Changing a minibinder against a LacI family regulator

The starting design is a 73-residue minibinder with three strands and a helix, and the model finds no convincing way to seat it on its target, a LacI family transcriptional regulator from Spirochaetia (possibly just one domain). Every structure and outcome here is computed, not measured.

Target sequence: MTATGGYQATKTLISRGKIPTAIFCSNDTVAMGVLKALDEAGIHVPNDLSLIGFDNIEATAFTKPALTTIDIPKRDLGRLAVKTLLDRIESKRTFPISVRLPFTLIRRESCKEVADE

Starting binder: SLDVQATITPTEDGYEVTLRIETSADFDGDGDDDGVDVDERTITFNVKIDDRLSEEEYIDQFEAAISAFLRSR

Folding the sequences together gives this model.
């Protein structure tokens, strides 16, 4: 889904009068399209609606409001993929590998905190 | 936390790498069920075997491919 796709989906949501309290976008680029549509409609982020992206691309620090997002450990993912590949080349028979990795929530300005008081 | 499943499927010229990433926050973010969606976060890319690349060069390429995939969708 693209930024234009996020923009259009959000405009449709607004036109139907169903404004959610939070939107979790599949990536930061979609979130920027969403943010633009919300701004045009006068819906304030984060006061009226919390918005969360995914991937922590550079632009998220420069939006207004700056976008809360999720940083995934790309280098650890790359290492996992390489290790799995090398094992497959060596033995030719490798089961899928599953790991649990931490993520970092990069808190910026686009989400209301639940309990400030 | 992220639950990542890496699957490697042989192809004629190399391998197809699929990383399926799920977050628990996506399903728990239904706080009023006004939130949305979404989807599974699956990253798929193909790797052609090149004996001239070091392990570190492969890691750099995979990291870059993952970043590009996430940025493009």
């Amino acid at each position: 889904m693209t930024a234009t796709g996020g923009y259009q989906a959000t405009k449709t949501l607004i036109s139907r009068g169903k404004i959610p309290t939070a939107i979790f976008c599949s990536n930061d680029t979609v979130a920027m399209g969403v943010l633009k549509a919300l701004d045009e409609a006068g819906i304030h982020v984060p006061n009226d609606l919390s918005l969360i992206g995914f991937d922590n691309i550079e632009a998220t620090a420069f939006t207004k409001p700056a976008l809360t997002t999720i940083d995934i450990p790309k280098r650890d993912l790359g290492r996992l993929a390489v290790k799995t590949l090398l094992d497959r080349i060596e033995s030719k028979r490798t089961f899928p590998i599953s790991v649990r990795l931490p993520f970092t929530l990069i808190r910026r300005e686009s989400c209301k905190e639940v309990a400030d008081e | 936390s992220l639950d990542v499943q890496a699957t490697i499927t042989p192809t004629e010229d190399g391998y197809e790498v699929t990383l399926r990433i799920e977050t628990s926050a996506d399903f728990d973010g239904d706080g009023d069920d006004d939130g949305v969606d979404v989807d599974e976060r699956t990253i798929t890319f193909n790797v052609k075997i090149d004996d001239r690349l070091s392990e570190e060069e492969y890691i750099d390429q995979f990291e870059a491919a993952i970043s590009a995939f996430l940025r493009s969708r």

The first candidate combines Tyr15→Asn in the second strand, Asp34→Glu in a loop and Phe62→Ala in the helix. Predicted binding comes out stronger than for the start, and a definite pose appears. Ala62 sits against the target's Gly78, Asn15 grazes its Leu85, and Glu34 has no lasting partner. A small side chain at 62 may let the helix approach more closely, but no change can be credited alone. This becomes the running best.

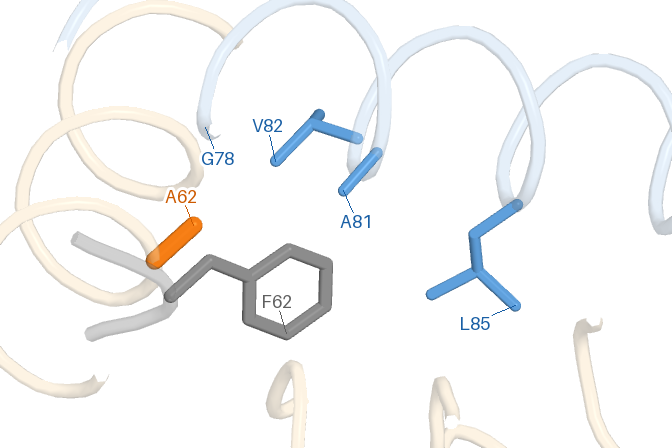
Phe62→Ala, old side chain gray and new orange, with the target's Gly78, Ala81, Val82 and Leu85 in blue. Only one of the repeated predictions is pictured each time, with dashes for its possible hydrogen bonds; the discussion ignores those that don't recur across predictions.

The predicted affinity of the Arg41→Ile variant, changed in the third strand, comes out even with the running best. Arginine had no stable contact, whereas isoleucine meets the target's Phe54. The added nonpolar contact brings no clear benefit, and Arg41 stays.

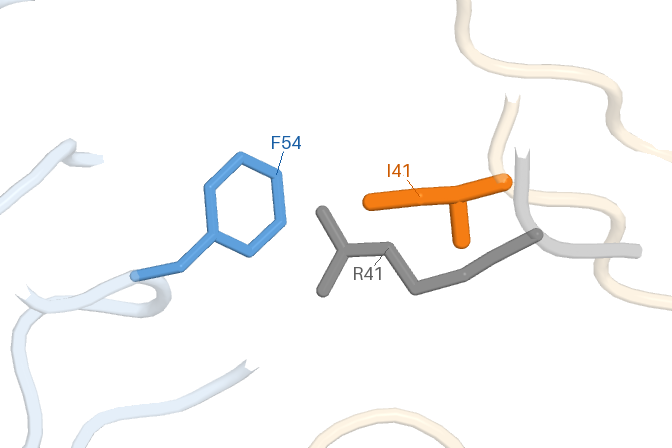
Arg41→Ile near the target's Phe54, with the old binder laid onto the new pose.

Glu55→Ala, in the binder's helix, greatly weakens predicted binding. Glutamate formed a salt bridge with the target's Lys83 and leaned on its Leu86; with alanine, the binder has no reliable placement. Those contacts may help steady this particular design, though that does not establish a need for an acid here.

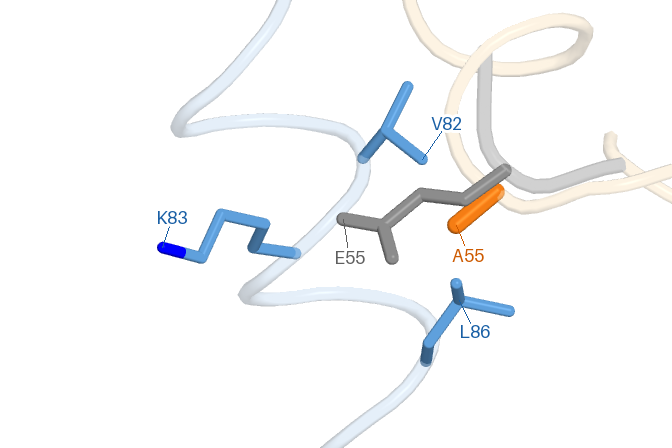
Glu55→Ala with the target's Val82, Lys83 and Leu86.

With Asn15→Tyr, which restores the original residue, modelled engagement of the target intensifies. Where asparagine only brushed the target's Leu85, the ring covers Leu85 and Ile89, plausibly shielding these greasy helix residues from water. The pose also shifts, and the backbone hydrogen bond to the target's Leu101 passes from the binder's Val4 to its Leu2. This is the new running best, retaining Glu34 and Ala62, which suggests that the earlier gain came from one or both of them.

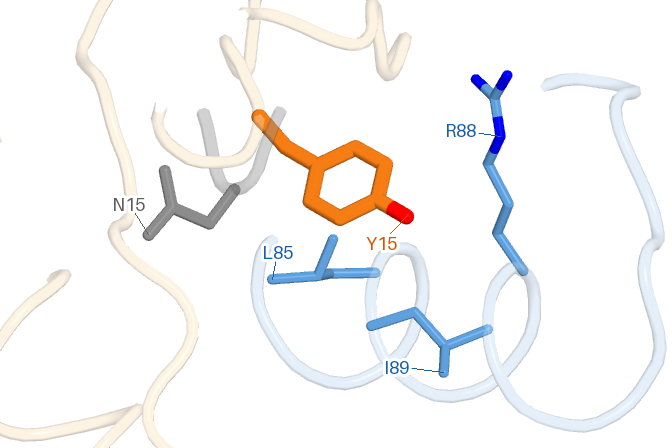
Asn15→Tyr by the target's Leu85, Arg88 and Ile89, with the old binder laid onto the new pose.

Given Gln5→His in its first strand, the binder is expected to bind as before. Glutamine rested against the target's Pro96, while histidine touches and hydrogen-bonds to its Ser98. One contact seems to replace another at little cost or profit, and Gln5 stays.

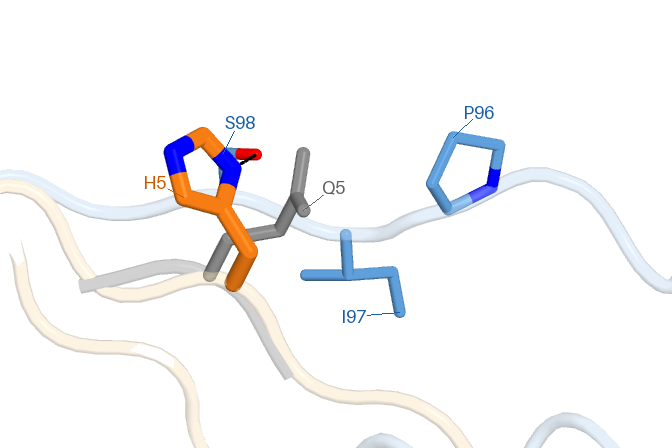
Gln5→His with the target's Pro96, Ile97 and Ser98.

For Leu2→Gly, Glu40→Leu and Ile43→Phe together, predicted affinity falls far below the running best, and no dependable pose remains. Leu2 had nestled among the target's Phe54, Ile72, Leu101 and Phe103. In the third strand, Glu40 had only skimmed the target's Ser26, and Ile43 its Ile72 and Leu77. Glycine removes a well-embedded side chain and loosens the backbone, making it a natural suspect, but the changes are not separated.

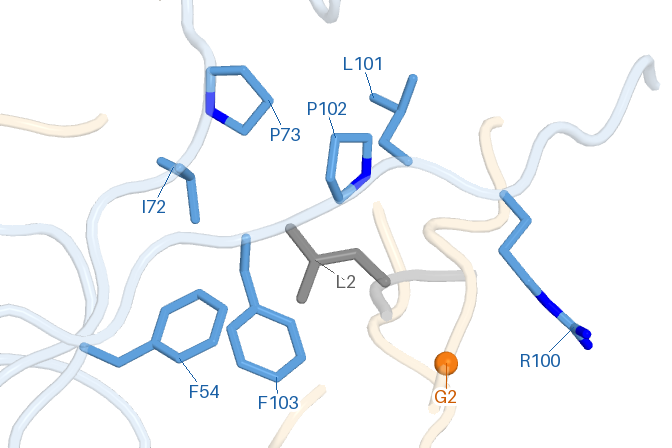
Leu2→Gly among the target's Phe54, Ile72, Leu101 and Phe103, with the variant laid onto the earlier pose.

With Glu40→Leu alone, predicted binding comes out weaker than for the running best. The light touch on the target's Ser26 disappears, and the binder's Leu2 slips off the target's Phe54 and Ile72. A greasy side chain may be poorly suited beside this polar loop. The loss is milder than with all three changes, so at least one of the other two probably added to that collapse.

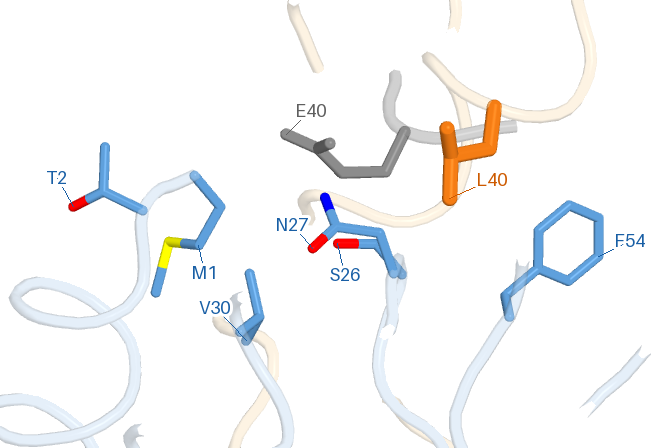
Glu40→Leu with nearby target residues, including Ser26, Asn27 and Phe54.

The computed affinity of the Arg41→Pro variant comes out behind the running best. In the current pose, arginine lies against the target's Phe24 and Phe54; proline keeps only Phe54. Since isoleucine was tolerated earlier, the trouble is probably less the missing charge than proline's constrained backbone, which lacks the amide hydrogen used in strand pairing.

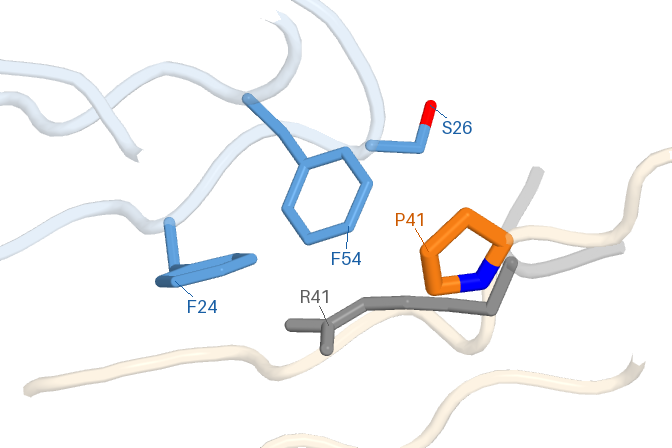
Arg41→Pro with the target's Phe24, Ser26 and Phe54.

Ser67→Arg, in the binder's helix, greatly strengthens predicted binding. Serine hardly reached the target's Lys74, whereas arginine lies against it, and the binder's Ile21 gains contact with the target's Leu77. Better packing may outweigh the repulsion between two positive charges, but the contacts do not fully explain so large a gain. Arg67 is carried into the running best.

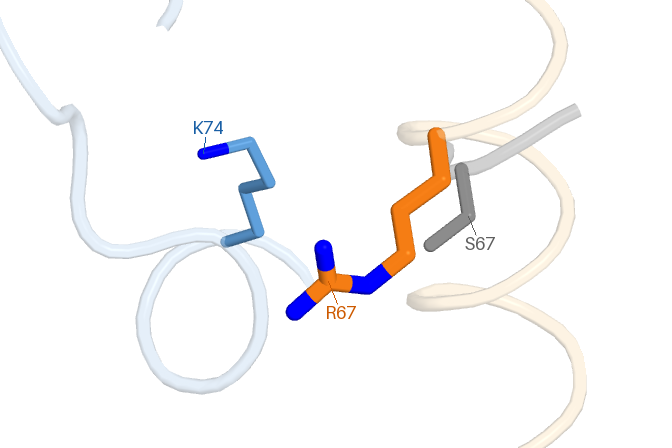
Ser67→Arg beside the target's Lys74.

With Ser24→Asp in the second strand, modelled engagement persists about unchanged. Serine made glancing contact with the target's Phe103, and aspartate has no regular partner. The position appears peripheral, and Ser24 stays.

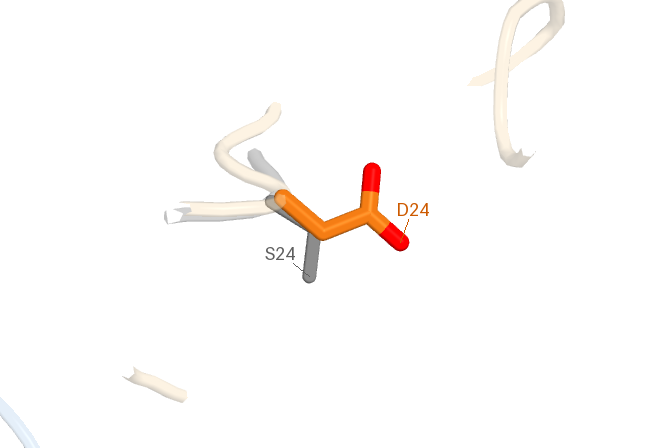
Ser24→Asp, with no target residue close enough to draw.

Carrying Glu63→Leu in its helix, the binder is expected to bind about as readily as before. Both side chains lie against the target's Lys74 and Arg75, but leucine gives up the salt bridge to Arg75. The binder's Arg67 also no longer brings its charge close to Lys74. Those effects may offset each other, or packing may simply matter more than charge here. Glu63 stays.

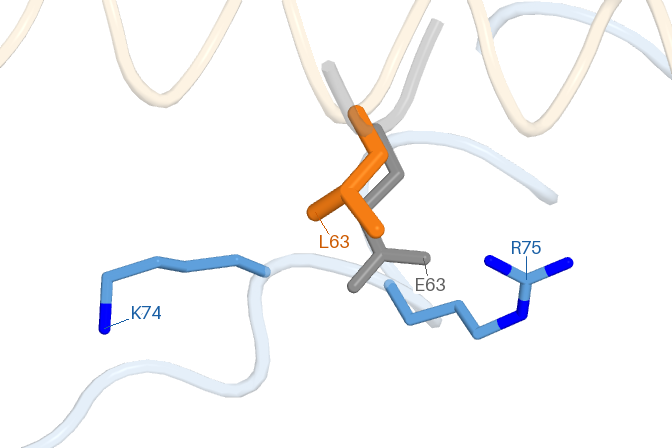
Glu63→Leu with the target's Lys74 and Arg75.

For Glu55→Pro, predicted affinity is retained from the running best. Glutamate now touches the target's Leu86 without the earlier salt bridge, and proline just brushes its Val82. Proline often suits the start of a helix, and this design may depend less on position 55 than the one that received alanine. Glu55 is kept, although it is evidently not essential to this prediction.

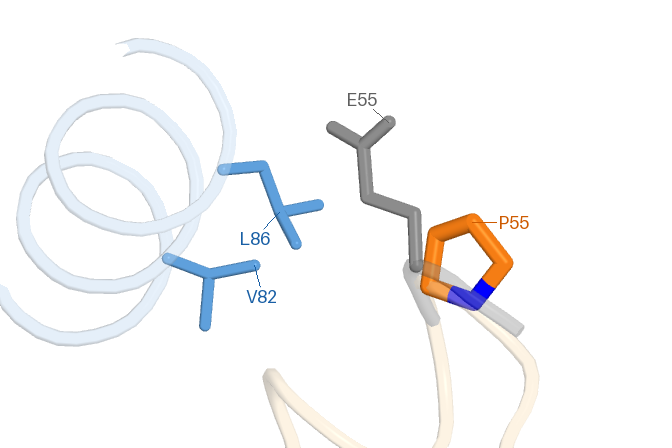
Glu55→Pro with the target's Val82 and Leu86.

With Ala25→Leu in the second strand, computed binding comes out about equal to the running best. Leucine turns a faint contact with the target's Phe103 into a fuller one. There seems to be room for bulk but little reward for it, and Ala25 stays.

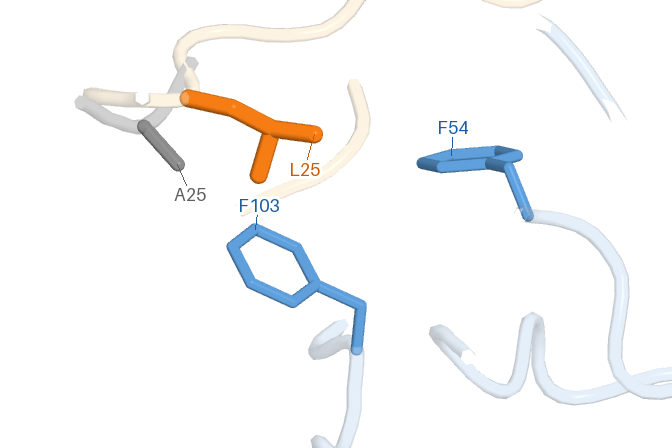
Ala25→Leu with the target's Phe54 and Phe103.

The predicted affinity of a candidate combining Leu2→Ile, Ala6→Leu and Leu70→Ser comes out far behind the running best. In the first strand, Ile2 trades the target's Pro73 for Pro102, and Leu6 trades its Leu80 for Ala81, both keeping their backbone hydrogen bonds. In the helix, Ser70 still touches the target's Asp55 but loses its Ile72 and Lys74. The binder's Val4, Val17 and Ile21 lose contacts too. Crowding at 6 or a gap at 70 could unsettle the fit, but neither is isolated.

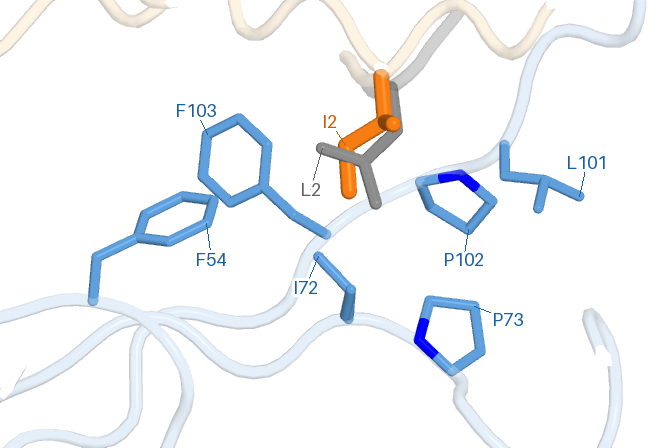
Leu2→Ile among the target's Ile72, Pro73, Leu101, Pro102 and Phe103.

Leu70→Phe in the binder sharply weakens predicted binding. The ring touches the same target residues as leucine, Asp55, Ile72 and Lys74, and the binder's Arg41 even gains a salt bridge to that aspartate. The contacts do not explain the loss; perhaps the site suits leucine's size and shape better than a broad, rigid ring.

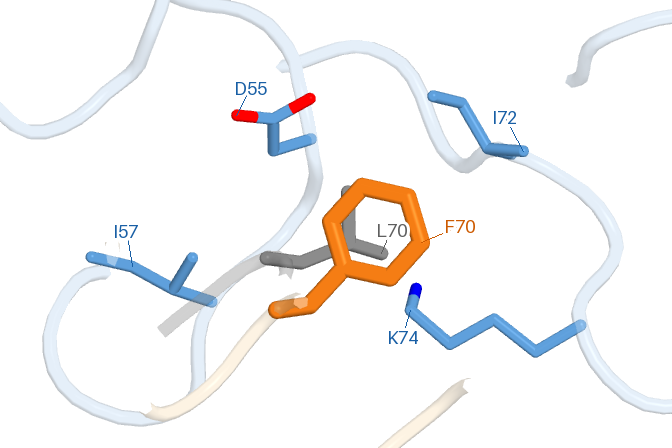
Leu70→Phe with the target's Asp55, Ile57, Ile72 and Lys74.

With Leu2→Val, Val4→Leu and Ile49→Gly, modelled engagement wanes steeply. The pose shifts: Val2 meets the target's Phe24 and Phe103, while Leu4 takes over the backbone bond to its Leu101, abandoning Val4's pairing with Val99 and packing against Leu77 and Leu80. In a loop, Gly49 loses isoleucine's contact with the target's Ile89. The first strand seems to have slid out of register, though blame cannot be assigned to one change.

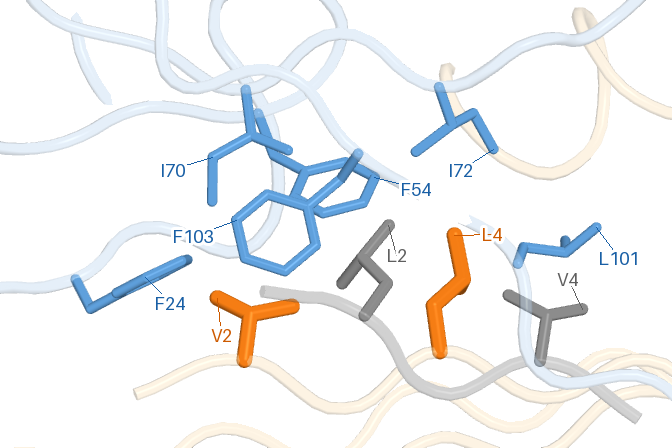
Leu2→Val and Val4→Leu near the target's Phe24, Ile72, Leu101 and Phe103, with the old binder laid onto the new pose.

Given Thr23→Asn in its second strand, the binder is predicted to bind much as before. Threonine rests on the target's Phe54, which asparagine only grazes, while the binder's Phe45 gains contact with the target's Ala81. Close packing at 23 appears dispensable, and Thr23 stays.

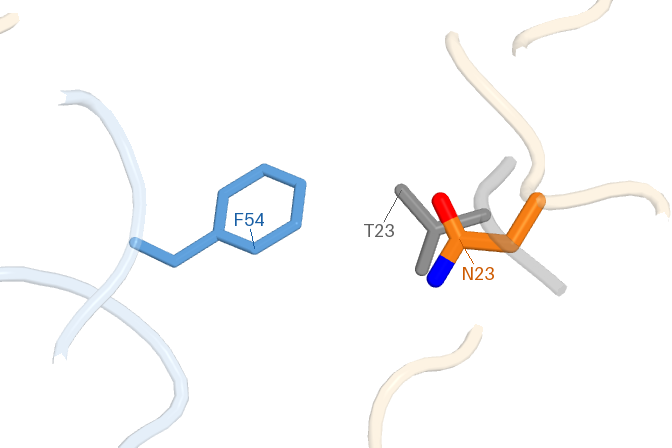
Thr23→Asn beside the target's Phe54.

The best design overall is the Ser67→Arg candidate, which differs from the start by Asp34→Glu, Phe62→Ala and Ser67→Arg. It has a confidently modelled interface and is predicted to bind far better than the start.

Final binder: SLDVQATITPTEDGYEVTLRIETSADFDGDGDDEGVDVDERTITFNVKIDDRLSEEEYIDQAEAAIRAFLRSR

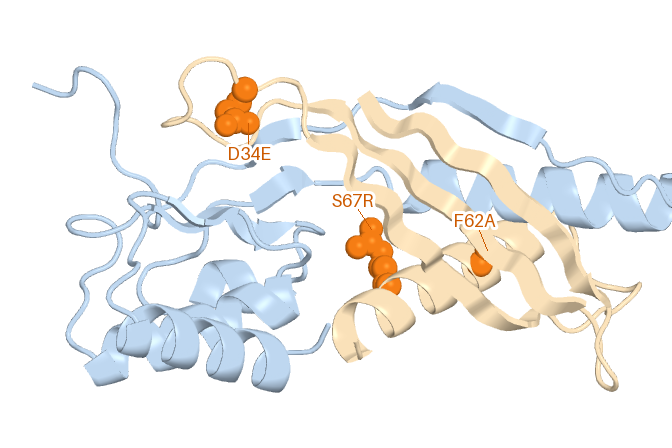
The whole final complex, target pale blue and binder pale orange, with side chains that differ from the start as orange spheres.

The predictions favor a binder whose first strand pairs with the target's, with Leu2, Val4 and Ala6 bonding to the backbones of the target's Leu101, Val99 and Ile97. Leu2 also fits among the target's Ile72, Pro73, Leu101 and Phe103. Changes at these binder positions came only in groups, so their individual needs remain uncertain. Along the target's helix, the predictions favor nonpolar cover: the binder's Tyr15 over Leu85 and Ile89, supported by its Ile8, Val47 and Ile49, and its Leu19, Ile21 and Ile66 around Leu77.

In the binder's helix, the favored pattern is a small residue at 62 facing the target's Gly78, though this was never tested alone, a long arginine at 67 beside its Lys74, and leucine at 70 against its Ile72. The binder's Glu56, Asp60 and Glu63 pair with the target's Arg75, but the bridge from 63 is expendable. The predictions argue against phenylalanine at binder position 70, proline at 41, leucine at 40, asparagine at 15, alanine at 55 in at least one background, and combinations that shift the strand pairing. Extra contact alone, as at 25, need not improve predicted binding.